Fitting a nanobody to a FixJ-like response regulator

A phenylalanine juts from a helix of the target, a two-component response regulator (FixJ domain-like) from Methylobacteriaceae. That helix and a neighbouring strand formed the nanobody's site. Every structure and every change in binding described here was computed, and none was measured.

Target: MSTPLPSPIYVVDDDPAVLQSLCFLLEGEGHRVEAFGSGACVLAAFPGPEPHYIVVDYVMPAMDGIEVFSRLRALDVRAPVVLMTGDPGVSVRRRAREIGLPLIEKPLAYEPLLAMLATGVVLSPNASP

Starting nanobody: EVQLVESGGGLVRAGGSLRLSCAASLRGYSFSESAFGWFRQDPGKEREFVAAIDAGDGSTSYPDSVKGRFTISKDNARNAVYLQMNNLKPEDTAVYYCAVFVNDPSTGRYYTYWGQGTQVTVSS

Predicted starting complex, target first:
Amino acid sequence: MSTPLPSPIYVVDDDPAVLQSLCFLLEGEGHRVEAFGSGACVLAAFPGPEPHYIVVDYVMPAMDGIEVFSRLRALDVRAPVVLMTGDPGVSVRRRAREIGLPLIEKPLAYEPLLAMLATGVVLSPNASP
Amino acid sequence: EVQLVESGGGLVRAGGSLRLSCAASLRGYSFSESAFGWFRQDPGKEREFVAAIDAGDGSTSYPDSVKGRFTISKDNARNAVYLQMNNLKPEDTAVYYCAVFVNDPSTGRYYTYWGQGTQVTVSS
């Protein structure tokens, strides 16, 4: 077993346009991506194979991204998680810091996300069909 | 299964125009409800976003590097997506890829599929 498939990046956001943009960005960078429209959808993937990284939006109906993170950890999911938010206030930044959850601001500034993924991701070569 | 086939690439002089086409076969997904994008990649570099057209309403987006010169469009009747490229510059030289973003309503998951690319070369 010398070349397993790279573990995917999971992306979670209730906004299809954000999911589209992230998937296009990350797949275009050579990552394998699986995208989920809600916290409930991504939680339903576990128990299961661990992704390489989980990118989760903070503001979502029913279950925000911090709650998703807490539930993932309660399920013993150990994949690294990064929180996305469109306008992080002091309260969100403090909450994320207290639980060790990295936070990035959307939109347009995906460079920090790509940097995080580059340090912790086995980059696949251009994975075109 | 999903297949995307790009065409229309070639060699063109700076200032010229090209129109790329992407023929889509989306077995199991609705073409009219899918989002599409164009990307390009220089050898040894990361893929670069060029254009997107959203599902349903046809809203479009472009980076500043091509805004005003490139136009994405979608023809639901022909299951095709186009990229009109005007006022081409040598830095537009790349392999251009079509991509589609689809939703599986049975699982709530989304998927991206890619074409194989078409070469565009802009000479000075």

Residues are numbered sequentially along each chain, without an antibody scheme. The starting binder's CDR3 spanned helix and strand, while its framework met the helix around target Phe24, Glu27 and Gly28. Each trial was made from the best design so far, the current lead, and compared with it.

The first trial changed binder Ala35 to Gln and Phe36 to Glu in CDR1. The alanine had rested against target Gln20, and the phenylalanine had grazed target Phe24. The variant was predicted to bind far worse. It had no reliable pose; crowding or a poorly placed charge could explain that.

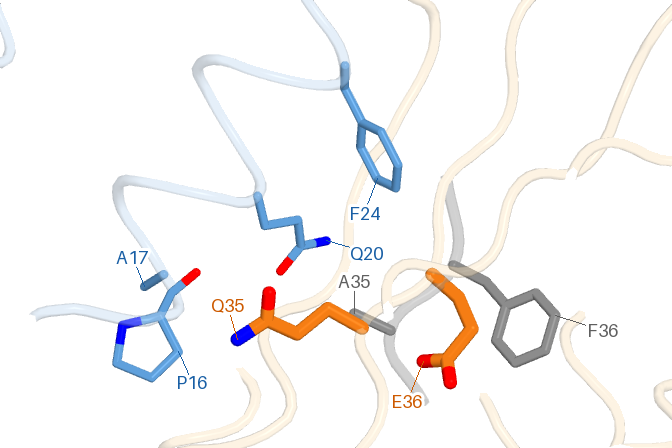
Binder Ala35 to Gln and Phe36 to Glu near target Gln20 and Phe24, with old side chains gray, new ones orange and target residues blue. The close-ups each come from a single predicted structure, whose polar contacts are dashed; the text follows the consensus of the predictions, so the two can differ.

Next, binder Arg109 went to Met. This CDR3 arginine had formed a salt bridge with target Glu34 and lain against target Phe36. The modelled interaction became much weaker, with no dependable placement. Methionine keeps a long, flexible chain but cannot pair with a carboxylate, so the charge probably mattered.

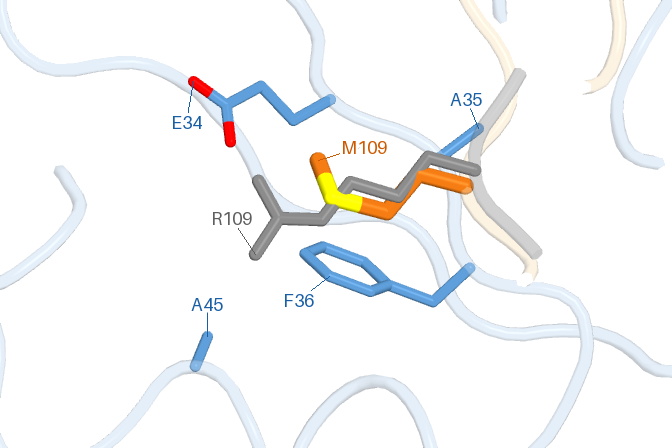
Binder Arg109 to Met beside target Glu34 and Phe36.

The third trial combined binder Ala99 to Leu with Tyr111 to Thr, both in CDR3. Ala99 had only just reached target Phe24, and Tyr111 had no consistent contact. This design ranked better and became the current lead. Leu99 packed against Phe24, while Thr111 stayed off the target. Binder Phe39 gained target Gly28 and binder Phe101 gained target Ala35, although binder Tyr110 lost target Pro16. Fuller hydrophobic cover of Phe24 is a plausible reason, but the mutations were never separated.

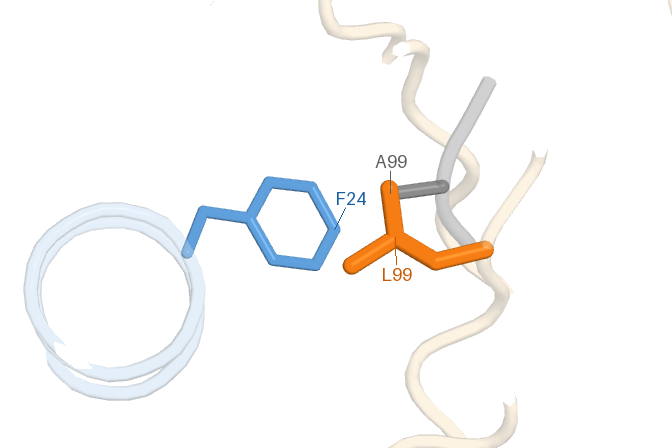
Binder Ala99 to Leu beside target Phe24.

Binder Ala55 to Ile was then paired with Arg109 to Ala. Ala55, in CDR2, had brushed target Gln20, and Arg109 had engaged target Glu34 and Phe36. Predicted binding fell steeply, leaving no trustworthy pose. Losing the salt bridge again may have been enough, so little can be said about the isoleucine.

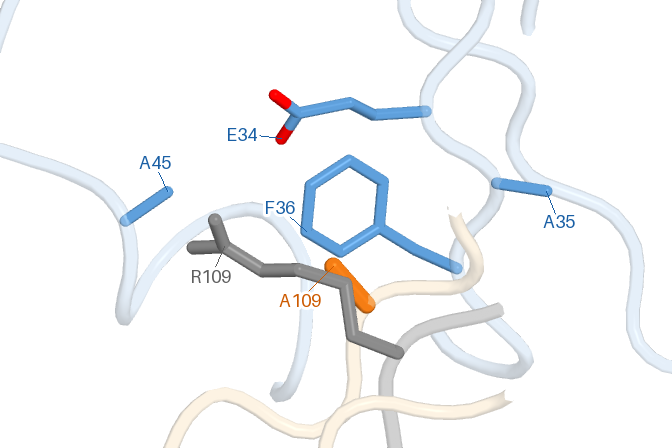
Binder Arg109 to Ala near target Glu34 and Phe36.

The fifth trial took binder Gly108 to Val and Tyr110 to Ala. The glycine had skimmed target Ala35, Phe36, Gly37 and Cys41. The tyrosine had packed against target Leu19 and Ala35, with a hydrogen bond between its backbone and that of Ala35. The pair ranked far worse, and the model could not place the binder with confidence. Valine may have strained the loop, or alanine may have left the hydrophobic patch uncovered.

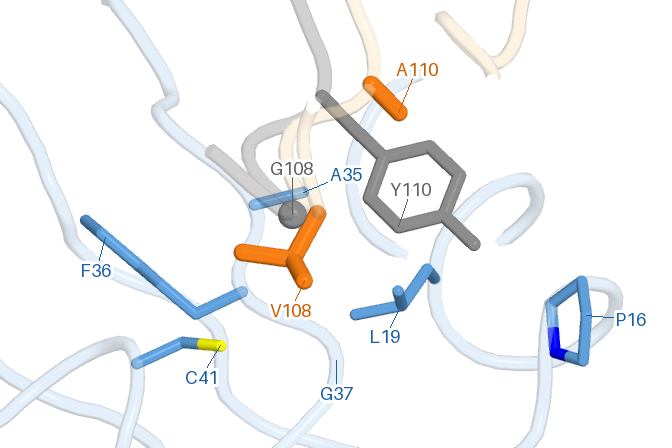
Binder Gly108 to Val and Tyr110 to Ala against target Leu19, Ala35, Phe36 and Gly37.

Then came binder Gly37 to Ser and Thr112 to Tyr. The CDR1 glycine had lightly touched target Phe24, and the CDR3 threonine had sat against target Glu27. This variant was predicted to bind much worse and had no convincing pose. Both mutations added bulk beside the helix, where room may have been short.

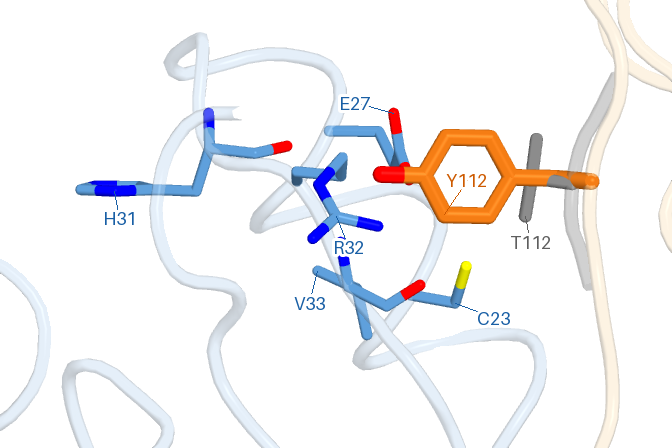
Binder Thr112 to Tyr near target Cys23 and Glu27, with the variant laid onto the earlier design's pose.

The seventh trial changed only binder Tyr110 to Gln, replacing the ring that lay on target Leu19 and Ala35. The modelled interaction weakened greatly, and the pose became uncertain. Glutamine could in principle make the same backbone hydrogen bond, which suggests that the broad, nonpolar face of the ring was what was missed.

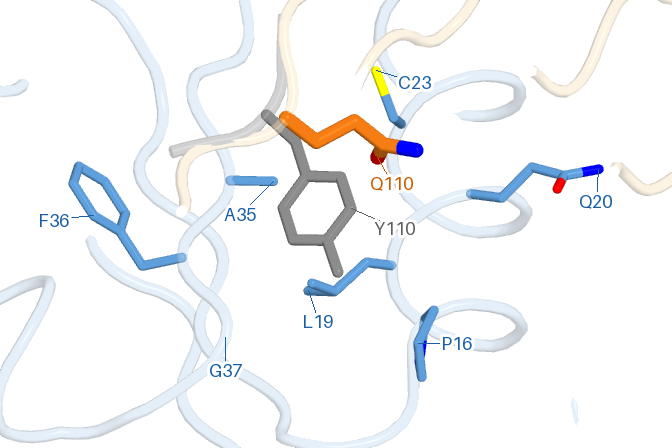
Binder Tyr110 to Gln near target Leu19 and Ala35, superposed on the earlier design's pose.

Binder Phe101 to Lys followed. This CDR3 ring had nestled among target Leu19, Gln20, Cys23, Phe24 and Ala35. The lysine variant ranked far worse, with no credible docking. It probably gave up close packing while forcing a charge into largely nonpolar surroundings.

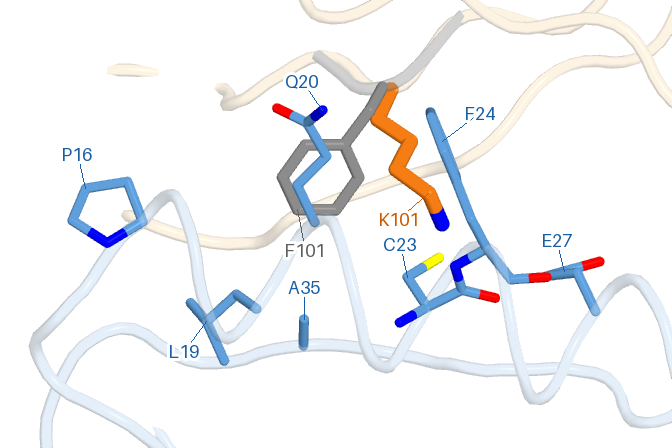
Binder Phe101 to Lys among target Leu19, Gln20, Cys23 and Phe24, shown on the earlier design's pose.

The ninth trial joined binder Ile53 to Thr with Tyr110 to Asp. Ile53, in CDR2, had made glancing contact with target Gln20, while Tyr110 had covered target Leu19 and Ala35. Binding was predicted to be far worse, and no firm pose emerged. A short, charged aspartate seems a poor substitute for the ring, although the threonine's share is unknown.

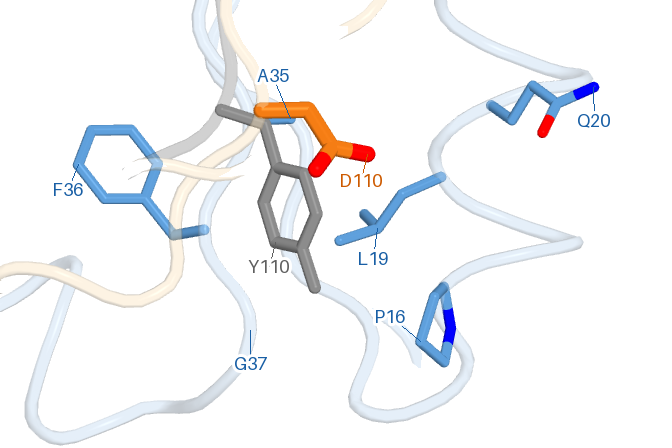
Binder Tyr110 to Asp near target Leu19 and Ala35, overlaid on the earlier design's pose.

Next were binder Thr107 to Val and Tyr110 to Phe. Thr107 had just touched target Cys41, and Tyr110 had held its place on target Leu19 and Ala35. The modelled interaction got weaker. Phe110 kept both the packing and the backbone hydrogen bond, whereas Val107 had no lasting contact. Each mutation removed a hydroxyl, but these small contact changes did not clearly explain the loss.

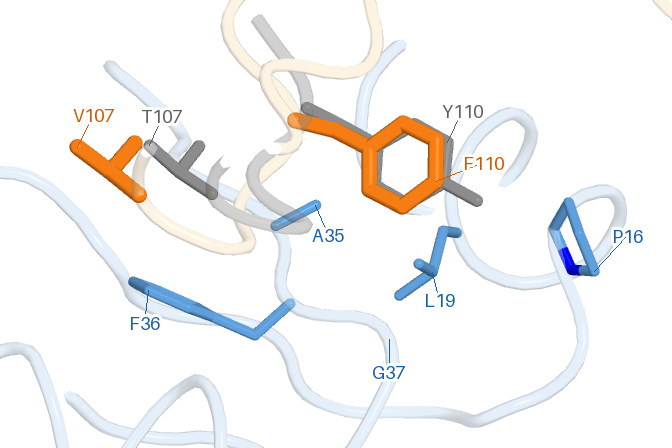
Binder Thr107 to Val and Tyr110 to Phe, with target Leu19, Ala35 and Phe36.

In the eleventh trial binder Thr112, which had packed against target Glu27, went to Arg. The design ranked far worse and could not be placed reliably. A nearby glutamate did not guarantee a useful salt bridge; as with tyrosine here, the side chain may simply have been too large.

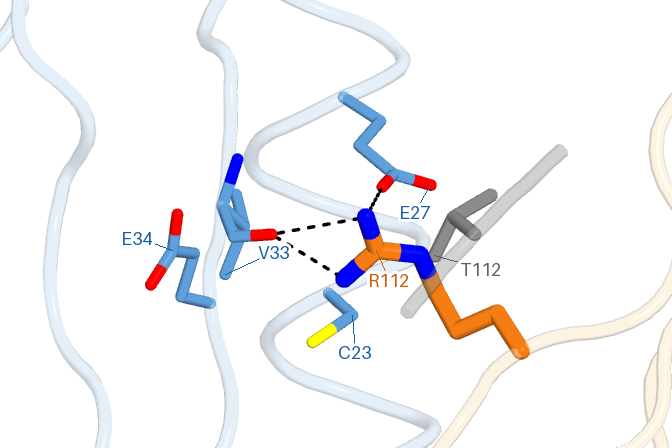
Binder Thr112 to Arg near target Cys23 and Glu27, laid onto the earlier design's pose.

Binder Leu99 to Glu and Phe101 to Met were tried together. Both original residues had packed against target Phe24, with Phe101 reaching across to target Leu19 and Ala35. Predicted binding dropped sharply, and the pose was unresolved. A carboxylate beside Phe24 or the loss of a rigid ring could each have disrupted this hydrophobic cluster.

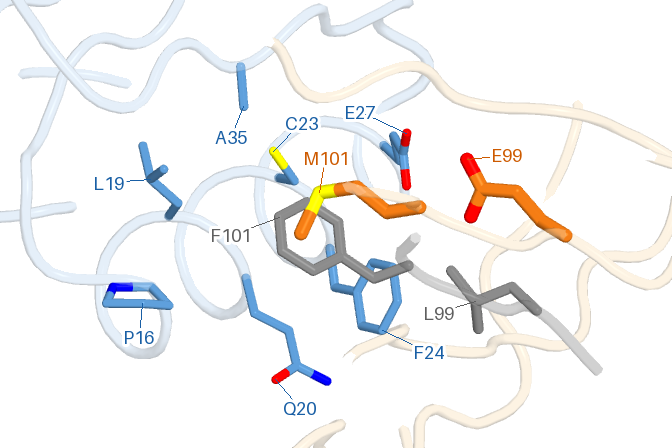
Binder Leu99 to Glu and Phe101 to Met around target Leu19, Cys23 and Phe24.

The thirteenth trial changed binder Ile53 to Ser and Asp54 to Asn in CDR2. Ile53 had grazed target Gln20, and Asp54 had hydrogen-bonded to it. The design was predicted to bind better and became the current lead, keeping Leu99 and Thr111. The backbone of Ser53 now bonded to Gln20, Asn54 made only light contact, and binder Tyr110 regained target Pro16. The loop may have settled more comfortably, or shedding a negative charge may have helped near this acidic site.

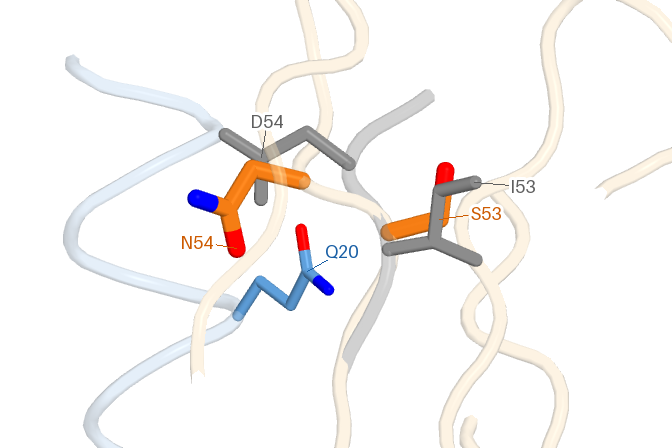
Binder Ile53 to Ser and Asp54 to Asn beside target Gln20.

Binder Thr107, with its marginal contact to target Cys41, then went to Arg. The modelled interaction became much stronger, and this design took over as the current lead. Arg107 formed a salt bridge with target Glu34, and binder Arg109 added packing against that glutamate, though binder Tyr110 again lost target Pro16. Arginine probably supplied the reach and charge that threonine and valine both lacked.

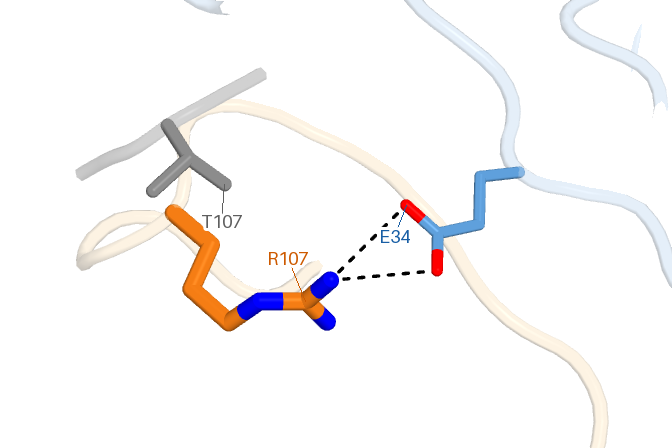
Binder Thr107 to Arg beside target Glu34, with the old binder laid onto the new pose.

Binder Tyr110 to Phe was next tried alone, at the ring covering target Leu19 and Ala35. It ranked about the same, and the current lead kept its tyrosine. Packing and the backbone hydrogen bond persisted, so the hydroxyl appeared dispensable. That points to Val107 as the earlier pair's liability, although the background had since changed.

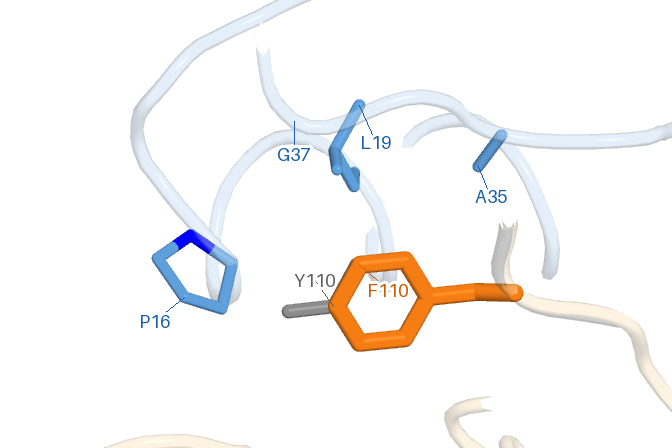
Binder Tyr110 to Phe against target Leu19 and Ala35.

The best design overall carried Ile53 to Ser, Asp54 to Asn, Ala99 to Leu, Thr107 to Arg and Tyr111 to Thr. It was predicted to bind far better than the start, with a confidently modelled interface.

Final nanobody: EVQLVESGGGLVRAGGSLRLSCAASLRGYSFSESAFGWFRQDPGKEREFVAASNAGDGSTSYPDSVKGRFTISKDNARNAVYLQMNNLKPEDTAVYYCLVFVNDPSRGRYTTYWGQGTQVTVSS

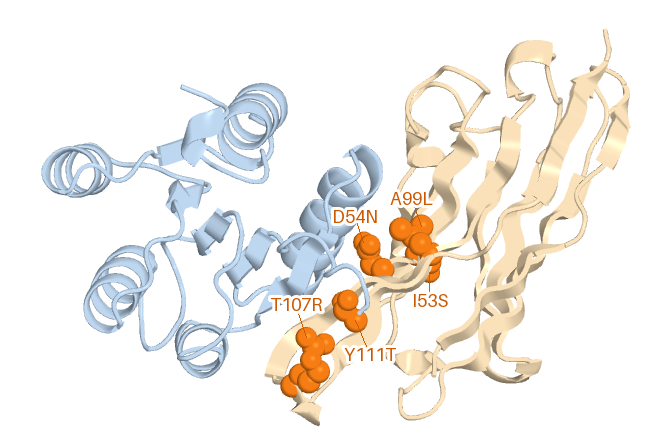
The final complex, with the target pale blue, the binder pale orange and side chains that differ from the start as orange spheres.

For this target, the predictions favor a hydrophobic centre with positive charge at its edge. Binder Phe101 and, probably, Leu99 suit the helix around target Phe24, supported by framework Phe39. Binder position 110 does best with Tyr or Phe over target Leu19 and Ala35, its backbone bonded to the strand. Arginines at binder 107 and 109 suit target Glu34, while Ser53 with Asn54 is the preferred pair near target Gln20. Beside target Glu27, the models favor compact binder Thr112, with Trp114 supplying a hydrogen bond. They argue against removing Arg109, enlarging position 112, or putting polar or charged side chains in place of the rings at 101 and 110.